Mutating a nanobody against proteasome assembly chaperone 3

The target is proteasome assembly chaperone 3 from Chlamydomonadales: MDLSLGFPVKTKLYSRSICGTPTDFSFSAYDDHLLLIITQLGTSGTVIAASTDTAFNSSTPTYSTSVLMGKRDEPLLTICARRIMEAAGQAGCMRPMIICLGLRSHTPDALREVCTAVGEDNLWS

The starting nanobody, numbered sequentially along its chain: QVQLVESGGGLVQVGGSLRLSCVVSGSISSLAVMGWYRQAPGKRREMVADIFSSGYTFYAGSVKGRFTISRDNAKKTSYLQMNNVKPEDTGVYYCRLDGDGDYWGQGTQVTVSS

The two are predicted to dock like this:
């Protein structure tokens, strides 16, 4: 118990512009889950749990999301979280993820740029 | 219960055209994204095109300018118009419905021959 509490967490911190707005990215990899925080100044985040659904079907996995905190009627945020989980799964990372998305605008452009940034940064390696 | 059925795949010559259709049975969220993906043998499934309920579209760089995605909400159908096809467009094409849930079709084969 106490021996595991001091273990280093793999963490990546950086900033990018998403649709012209400065956006902070924080990724932390724990033994049993991943934490990804993507926030813009002046936003209240939506916290979404994401996971890979099927253990026996490796050819066509699906990805589930559940809003833990925040607005529940924002389907573009749920889609964004699913696409992020999918990118991790395709890279071989099967740990569930907690994703906090605090974006000023919930638009297709913002979803695309966030997903592109996450994919280019190869956070799971 | 949501089901997606692709059609329109087949053999097409380099430089030719082919149109894929995907019909959705069941309820569609008003904000759902309809998309097309493809998978060549030995490669990962890759995004080809997305179309949002607003009409906004997004394309993979390799198909931009050659492929067009559209949707008919009354018919619960998405279309992928493939023009000026290349050998690297060969693969199994899957439609996707992404919204409250995540749904995939069974795939339709597209083969580009020289």
């Amino acid at each position: 118990m106490d021996l595991s509490l001091g273990f280093p967490v793999k963490t990546k911190l950086y900033s990018r512009s998403i649709c012209g707005t400065p956006t902070d990215f924080s990724f932390s990899a724990y033994d049993d889950h991943l934490l990804l925080i993507i926030t813009q100044l002046g936003t209240s985040g939506t916290v979404i749990a994401a996971s890979t659904d099927t253990a026996f079907n490796s050819s066509t996995p699906t990805y589930s999301t559940s809003v833990l905190m925040g607005k529940r009627d924002e389907p573009l945020l749920t889609i964004c979280a699913r696409r992020i989980m999918e990118a991790a799964g395709q890279a071989g990372c099967m740990r569930p993820m907690i994703i906090c998305l605090g974006l000023r605008s919930h638009t297709p452009d913002a979803l695309r740029e966030v997903c592109t940034a996450v994919g280019e940064d190869n956070l799971w390696s | 219960q949501v089901q997606l059925v692709e059609s329109g795949g087949g053999l097409v010559q380099v430089g030719g055209s082919l149109r894929l259709s995907c019909v959705v049975s069941g309820s569609i969220s008003s904000l759902a994204v309809m998309g097309w993906y493809r998978q060549a043998p030995g490669k990962r499934r890759e995004m080809v095109a997305d179309i949002f309920s607003s009409g906004y579209t997004f394309y993979a760089g390799s198909v931009k300018g050659r492929f067009t995605i559209s949707r008919d909400n009354a018919k619960k159908t998405s279309y992928l118009q493939m023009n000026n096809v290349k050998p690297e467009d060969t693969g199994v094409y899957y439609c996707r419905l992404d919204g409250d849930g995540d749904y995939w079709g069974q795939g339709t084969q597209v083969t580009v021959s020289s």

All structures and outcomes here are computed predictions of the binding interface, not measurements.

The first mutant combines A32I in CDR1, F58Y in CDR2 and G99D in CDR3. The nanobody's Ala32 has no steady contact, while Phe58 rests on the target's Arg112 and Gly99 makes a backbone hydrogen bond to its Arg82. Is binding enhanced over the starting design, our initial reference?

Prediction: Yes, enhanced. Ile32 reaches the target's Pro75 and Ile79, Tyr58 stays on Arg112, and Asp99 only grazes Ile79 and Arg82. The added hydrophobic packing is a plausible reason, though no mutation is tested alone. This mutant becomes the reference.

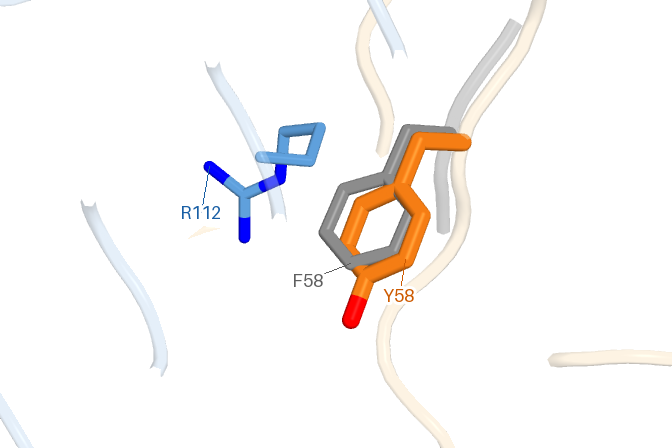
F58Y beside target Arg112, with the old side chain in gray, the new one in orange and target residues in blue. Each close-up shows one of several predicted models, with close polar atoms joined by dashes; only those that persist from model to model count as bonds in the text.

Next come S54N and D98T. Ser54 in CDR2 brushes the target's Pro108, and Asp98 in CDR3 lies against Ile79 and forms salt bridges with Arg82 and Arg83. Does this pair raise, lower or preserve binding?

Prediction: Lowers it sharply. No reliable bound arrangement emerges. Threonine has no charge to offer the arginines, which makes D98T the likelier cause. The reference stands.

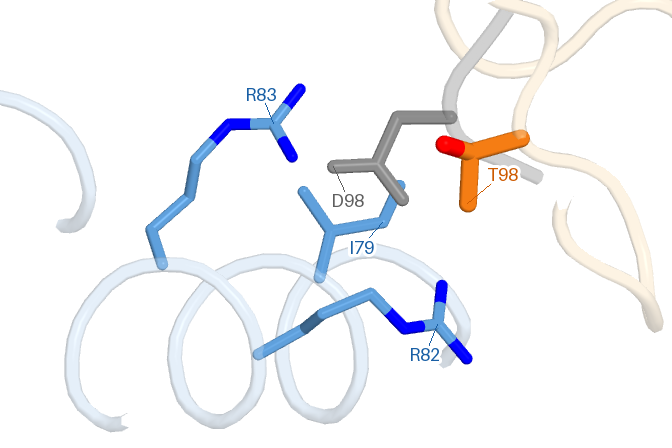
D98T with target Ile79, Arg82 and Arg83.

D50S and R96Y each remove a charge. Asp50 in CDR2 pairs with the target's Arg83, while Arg96 in CDR3 pairs with Glu86 but also sits near the like-charged Arg83. Do these mutations tighten or loosen the modelled complex?

Prediction: They loosen it greatly, and the nanobody cannot be placed with confidence. Giving up the salt bridges probably costs more than relieving the repulsion gains. Neither mutation is kept.

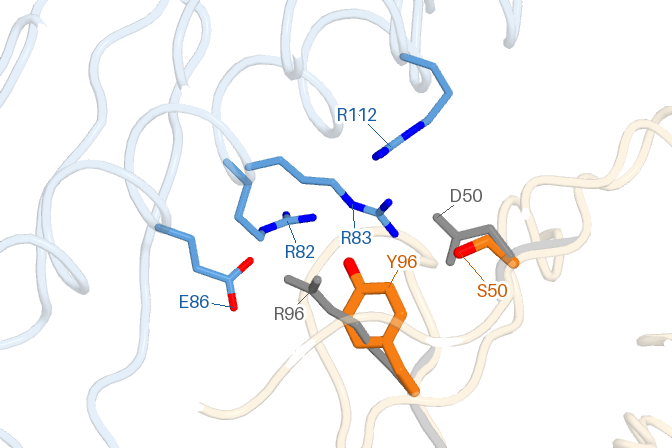
R96Y and D50S overlaid on the reference pose, near target Arg82, Arg83, Glu86 and Arg112.

F52M replaces a CDR2 ring that nestles against the target's Leu76, Pro108 and Leu111, and D98R reverses the charge facing its Arg82 and Arg83. True or false: this mutant favors binding relative to the reference?

Prediction: False; it strongly disfavors binding. There is no dependable pose to inspect, but an arginine facing other arginines should be repelled, and flexible methionine may fill the hydrophobic patch less well. The reference is unchanged.

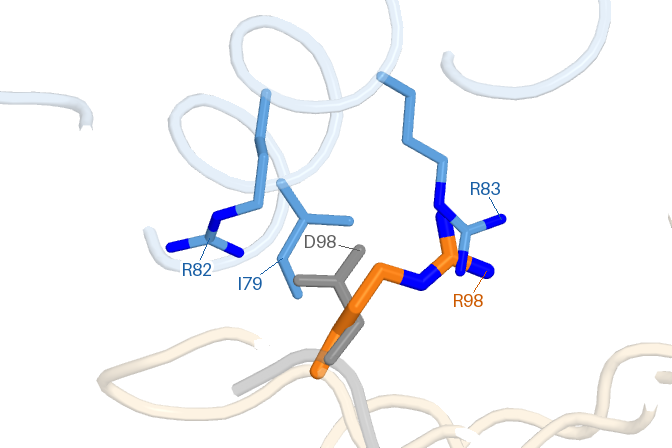
D98R overlaid on the reference pose, near target Ile79, Arg82 and Arg83.

Now take I32P with G101L. Ile32 covers the target's Pro75 and Ile79, and Gly101 in CDR3 just skims Arg82. Is binding up, down or flat?

Prediction: Far down. Pro32 keeps Ile79 but loses Pro75, Leu101 adds no real contact, and Phe52 leaves the target's Leu111. New backbone hydrogen bonds from Asp99 and Asp100 to Arg82 do not compensate. Thinner packing and stiffer loops may be responsible, and both mutations are dropped.

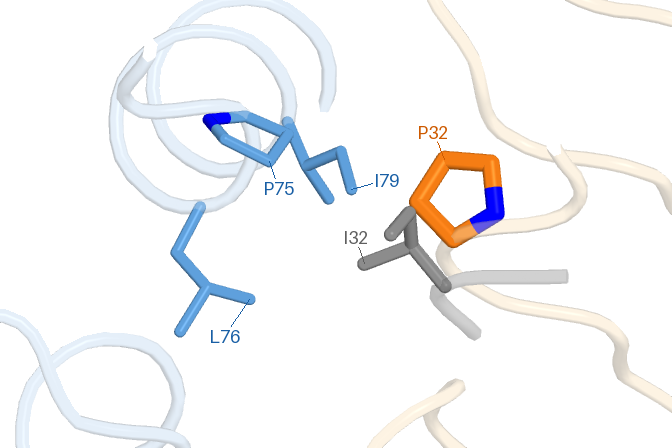
I32P with target Pro75, Leu76 and Ile79.

F52R puts a charge where the nanobody meets the target's Leu76, Pro108 and Leu111, while D98E lengthens the acid that pairs with Arg82 and Arg83. Does this mutant enhance binding?

Prediction: No, binding is greatly diminished. Glu98 retains the salt bridges and the Ile79 contact, and Asp100 gains a backbone hydrogen bond to Arg82. Arg52, however, loses Leu111 and lies close to the target's Arg83 and Arg112, so repulsion there is the likelier explanation. The reference holds.

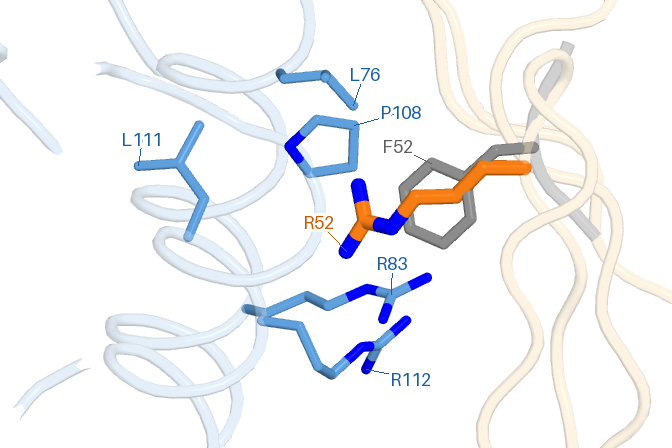
F52R among target Leu76, Arg83, Pro108, Leu111 and Arg112.

The next mutant carries F52V, Y58H and D98G. Phe52 sits on the target's Leu76, Pro108 and Leu111, Tyr58 on Arg112, and Asp98 on Ile79, bridging to Arg82 and Arg83. Is binding raised, lowered or preserved?

Prediction: Lowered substantially, with no trustworthy pose. Shrinking the rings while deleting the acid probably removes packing and charge pairing together, and their shares cannot be separated. None is carried forward.

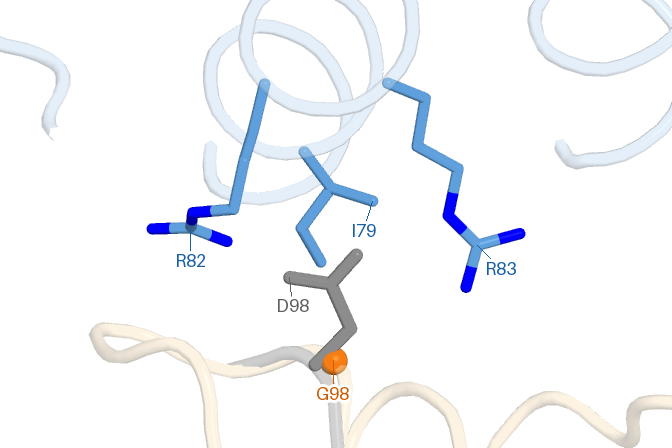
D98G overlaid on the reference pose, near target Ile79, Arg82 and Arg83.

G101D and D102L shift an acid along CDR3 and put a leucine in its place. Gly101 hardly reaches the target's Arg82, while Asp102 leans on it without forming a salt bridge. Does the modelled complex tighten or loosen?

Prediction: It tightens. Leu102 settles against the target's Tyr63, and Asp101 only brushes Tyr63 and Arg82. Asp99 gains a backbone hydrogen bond to Arg82, although Val33 loses Ile79 and Phe52 loses Leu111. Leucine against an aromatic ring is a credible source of the gain. This is the new reference.

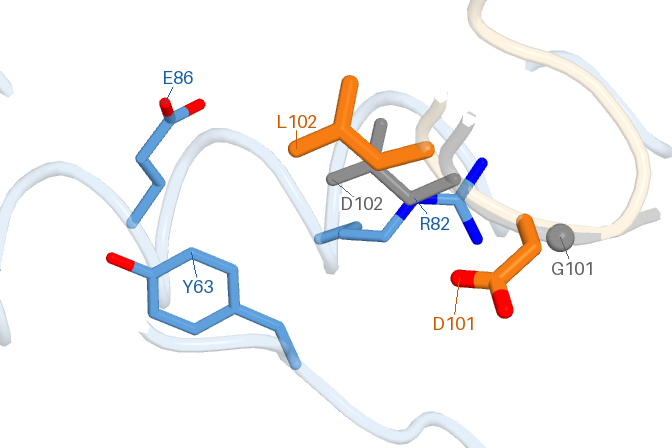
D102L and G101D with target Tyr63, Arg82 and Glu86.

I32A and Y58S trim side chains that, in this reference, touch the target's Ile79 and Arg112 respectively. True or false: trimming them favors binding?

Prediction: False; it disfavors binding heavily. Neither small residue holds a steady contact, and the nanobody shifts. Its Phe52 trades the target's Leu76 and Pro108 for Leu111, Leu31 takes over those vacated contacts, and framework Arg44 loses a hydrogen bond to the backbone of Gln90. The larger side chains seem to help hold the pose, and they stay.

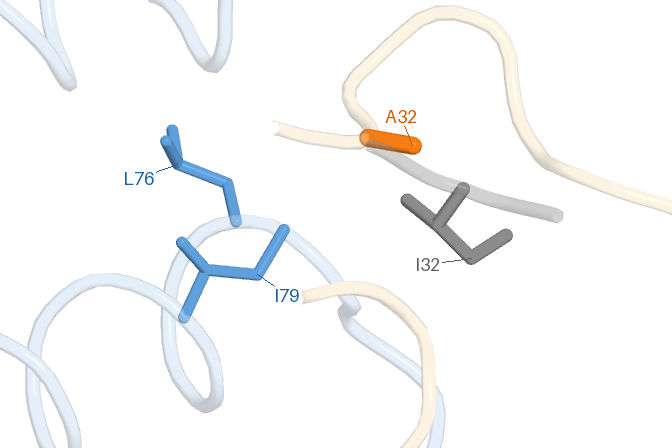
I32A with target Leu76 and Ile79.

Consider Y56H with D101A. Tyr56 in CDR2 rests on the target's Pro108 and Asp109 and hydrogen-bonds to the latter, while Asp101 makes only glancing contact with Tyr63 and Arg82. Up, down or flat for binding?

Prediction: Up. His56 keeps only Pro108, and Ala101 scarcely meets Arg82, so the mutated residues' own contacts do not explain it. The gain may lie elsewhere: Phe52 recovers the target's Leu111, Tyr58 reaches Pro108, and framework Arg45 hydrogen-bonds to Thr60. Both mutations enter the reference.

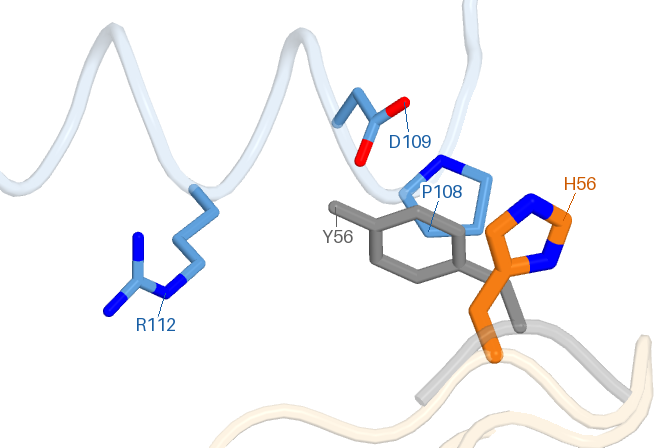
Y56H with target Pro108, Asp109 and Arg112.

In CDR3, D100G changes a residue whose backbone hydrogen-bonds to the target's Arg82, and L102I reshapes the side chain on Tyr63. Is binding enhanced?

Prediction: No, diminished. Gly100 keeps the backbone bond, and Ile102 touches both Tyr63 and Arg82, but framework Arg45 and Trp104 lose the target's Thr60. A more flexible loop or different branching may unsettle that edge of the interface. The reference is retained.

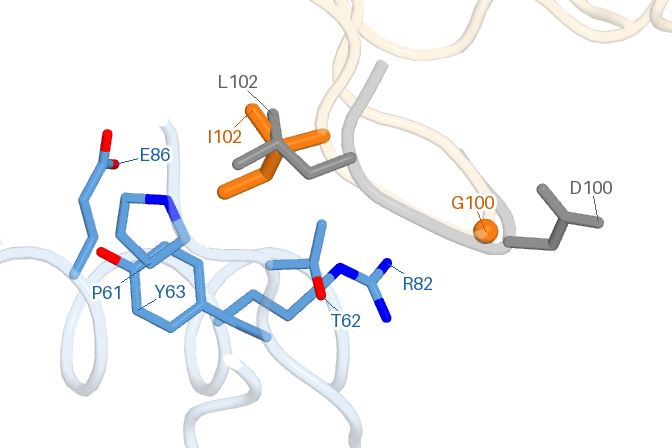
L102I and D100G near target Tyr63, Arg82 and Glu86.

Y58R, D98N and A101S arrive together. Tyr58 now lies on the target's Pro108 and Arg112 and hydrogen-bonds to Asp109, including its backbone. Asp98 touches Ile79 and pairs with Arg83, and Ala101 grazes Arg82. Do the mutations raise, lower or preserve binding?

Prediction: They lower it severely, leaving no credible pose. Asparagine keeps aspartate's shape without its charge, and Arg58 would bring a positive charge near Arg112. Either could be costly, and the mutant is set aside.

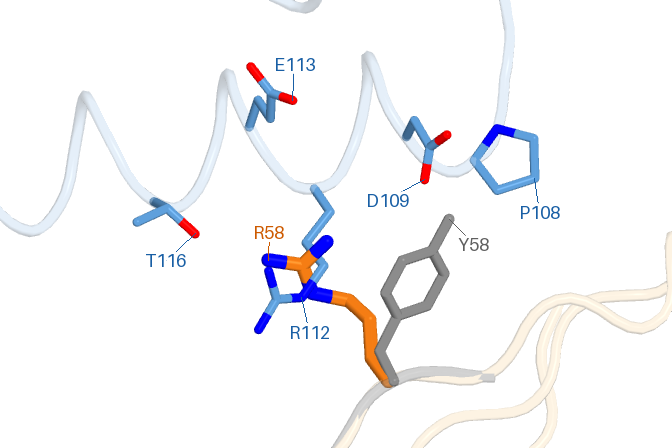
Y58R overlaid on the reference pose, near target Pro108, Asp109 and Arg112.

Y58F removes the hydroxyl from the tyrosine that hydrogen-bonds to the target's Asp109. With it, A101K and L102K replace residues that skim Arg82 and rest on Tyr63, respectively. Is the modelled complex tighter or looser?

Prediction: Much looser, with no convincing placement of the nanobody. The starting design binds in the model with Phe58, so suspicion falls more on the lysines, which add positive charge near Arg82 and replace hydrophobic packing. The reference stays.

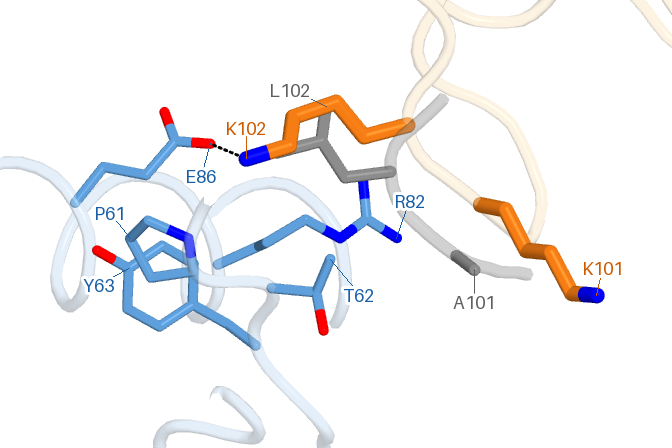
L102K and A101K near target Tyr63, Arg82 and Glu86.

I32L and L102F keep both positions hydrophobic. Ile32 meets the target's Pro75 and Ile79, and Leu102 meets Tyr63. True or false: these swaps favor binding?

Prediction: False; they disfavor it by a wide margin. Leu32 keeps the same partners, and Phe102 spreads across Tyr63, Arg82, Arg83 and Glu86. Meanwhile Arg45 loses its hydrogen bond to the target's Thr60, and Phe52 loses Leu111. The ring may crowd the charged residues, though the contacts do not fully explain so large a drop. Neither swap is adopted.

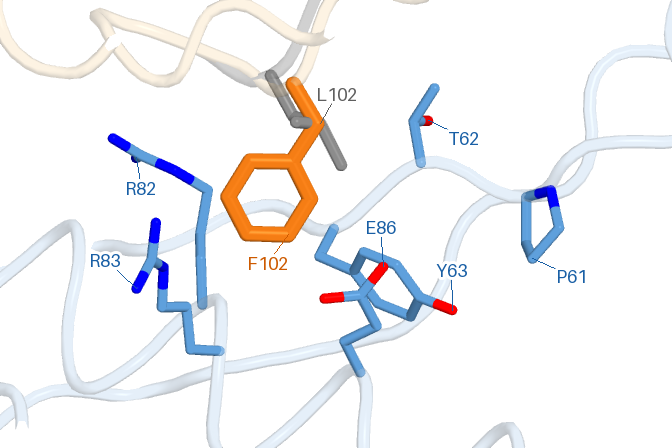
L102F with target Tyr63, Arg82, Arg83 and Glu86.

D100W and A101W put large rings into CDR3, where Asp100 hydrogen-bonds to the target's Arg82 through its backbone and Ala101 lightly touches it. Is binding up, down or flat?

Prediction: Steeply down. Trp100 keeps the bond and adds the target's Asp73, Pro75 and Thr78, while Trp101 finds little to touch. Asp98 regains its salt bridge to Arg82 and Leu102 also reaches that residue, but Phe52 slips off Leu111. These mostly added contacts do not account for the result. The reference remains.

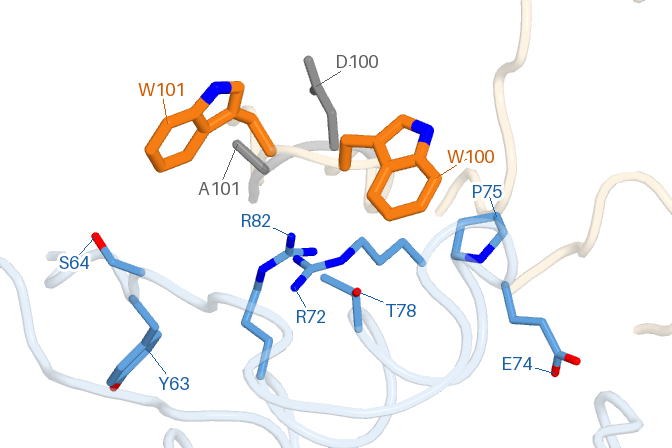
D100W and A101W near target Tyr63, Pro75, Thr78 and Arg82.

Another mutant joins F52Y, Y58D and D99N. Phe52 contacts the target's Leu76, Pro108 and Leu111, Tyr58 engages Pro108, Asp109 and Arg112, and the backbone of Asp99 bonds to Arg82. Does it enhance binding?

Prediction: No, binding is diminished. Asp58 forms a salt bridge with Arg112 and Asn99 keeps the backbone bond, but the pose moves. Tyr52 now lies on Leu111 and Arg112, His56 trades Pro108 for Asp109 and Arg112, and Ile32 gains Leu76. The framework also lets go of the target's Thr60. The new contacts apparently fail to repay the lost ones, so the reference is kept.

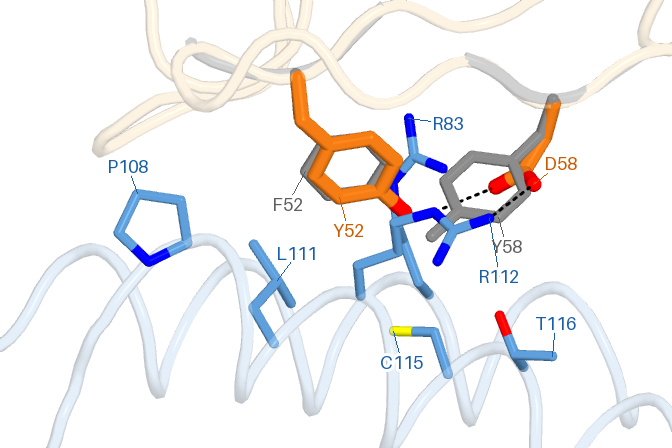
F52Y and Y58D near target Pro108, Leu111 and Arg112, with the reference nanobody overlaid on the mutant's pose.

I32R puts a charge against the target's Pro75 and Ile79, and D98P replaces the acid that touches Ile79 and pairs with Arg83. Does this raise, lower or preserve binding?

Prediction: Lowers it drastically, and no reliable complex emerges. Arginine is probably a poor match for the hydrophobic surface, and proline removes the salt bridge while constraining CDR3. Both are discarded.

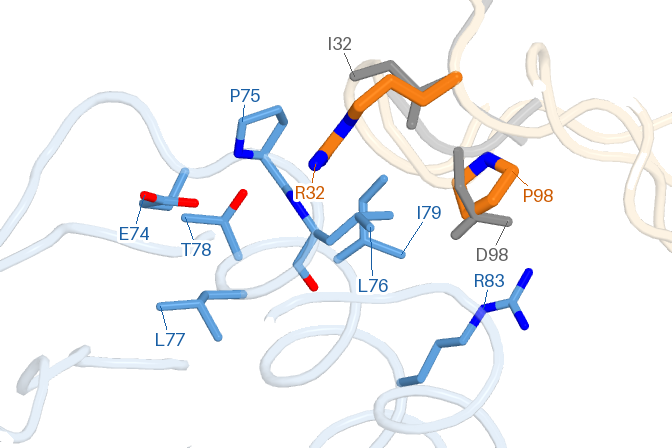
D98P and I32R overlaid on the reference pose, near target Pro75, Ile79 and Arg83.

The best design carries A32I, Y56H, F58Y, G99D, G101A and D102L. It has a confidently modelled interface and is predicted to bind far better than the start: QVQLVESGGGLVQVGGSLRLSCVVSGSISSLIVMGWYRQAPGKRREMVADIFSSGHTYYAGSVKGRFTISRDNAKKTSYLQMNNVKPEDTGVYYCRLDDDALYWGQGTQVTVSS

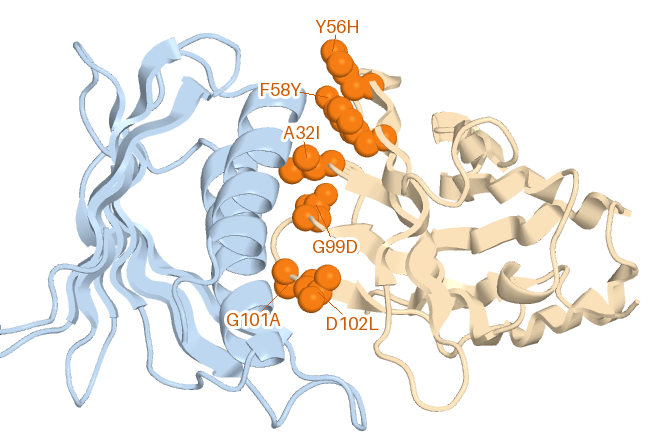
The final complex, with the target in pale blue, the nanobody in pale orange and side chains that differ from the start as orange spheres.

What does this target want from a binder? Since mutations always come in groups, the lessons are inferences, but the predictions favor hydrophobic packing around a set of paired charges. The nanobody's Asp50 and Asp98 meet the target's Arg83, its Arg96 meets Glu86, and the backbone at positions 99 and 100 holds Arg82. Every mutant that removes the acid at 98 loses a reliable pose.

Around those charges, the predictions favor isoleucine at 32 for the target's Pro75 and Ile79, phenylalanine at 52 for Leu76, Pro108 and Leu111, and leucine at 102 for Tyr63. They favor tyrosine at 58 for Pro108, Asp109 and Arg112, with histidine at 56 also on Pro108 and a small alanine at 101. At the edges, framework Arg45 and Trp104 hold the target's Thr60, and Arg44 reaches Gln90.

The predictions argue against new positive charge near the target's arginines, against much smaller side chains at 32, 52 and 58, and against large rings at 100 to 102. More contacts alone do not make a better modelled complex, especially when they come at the expense of those already in place.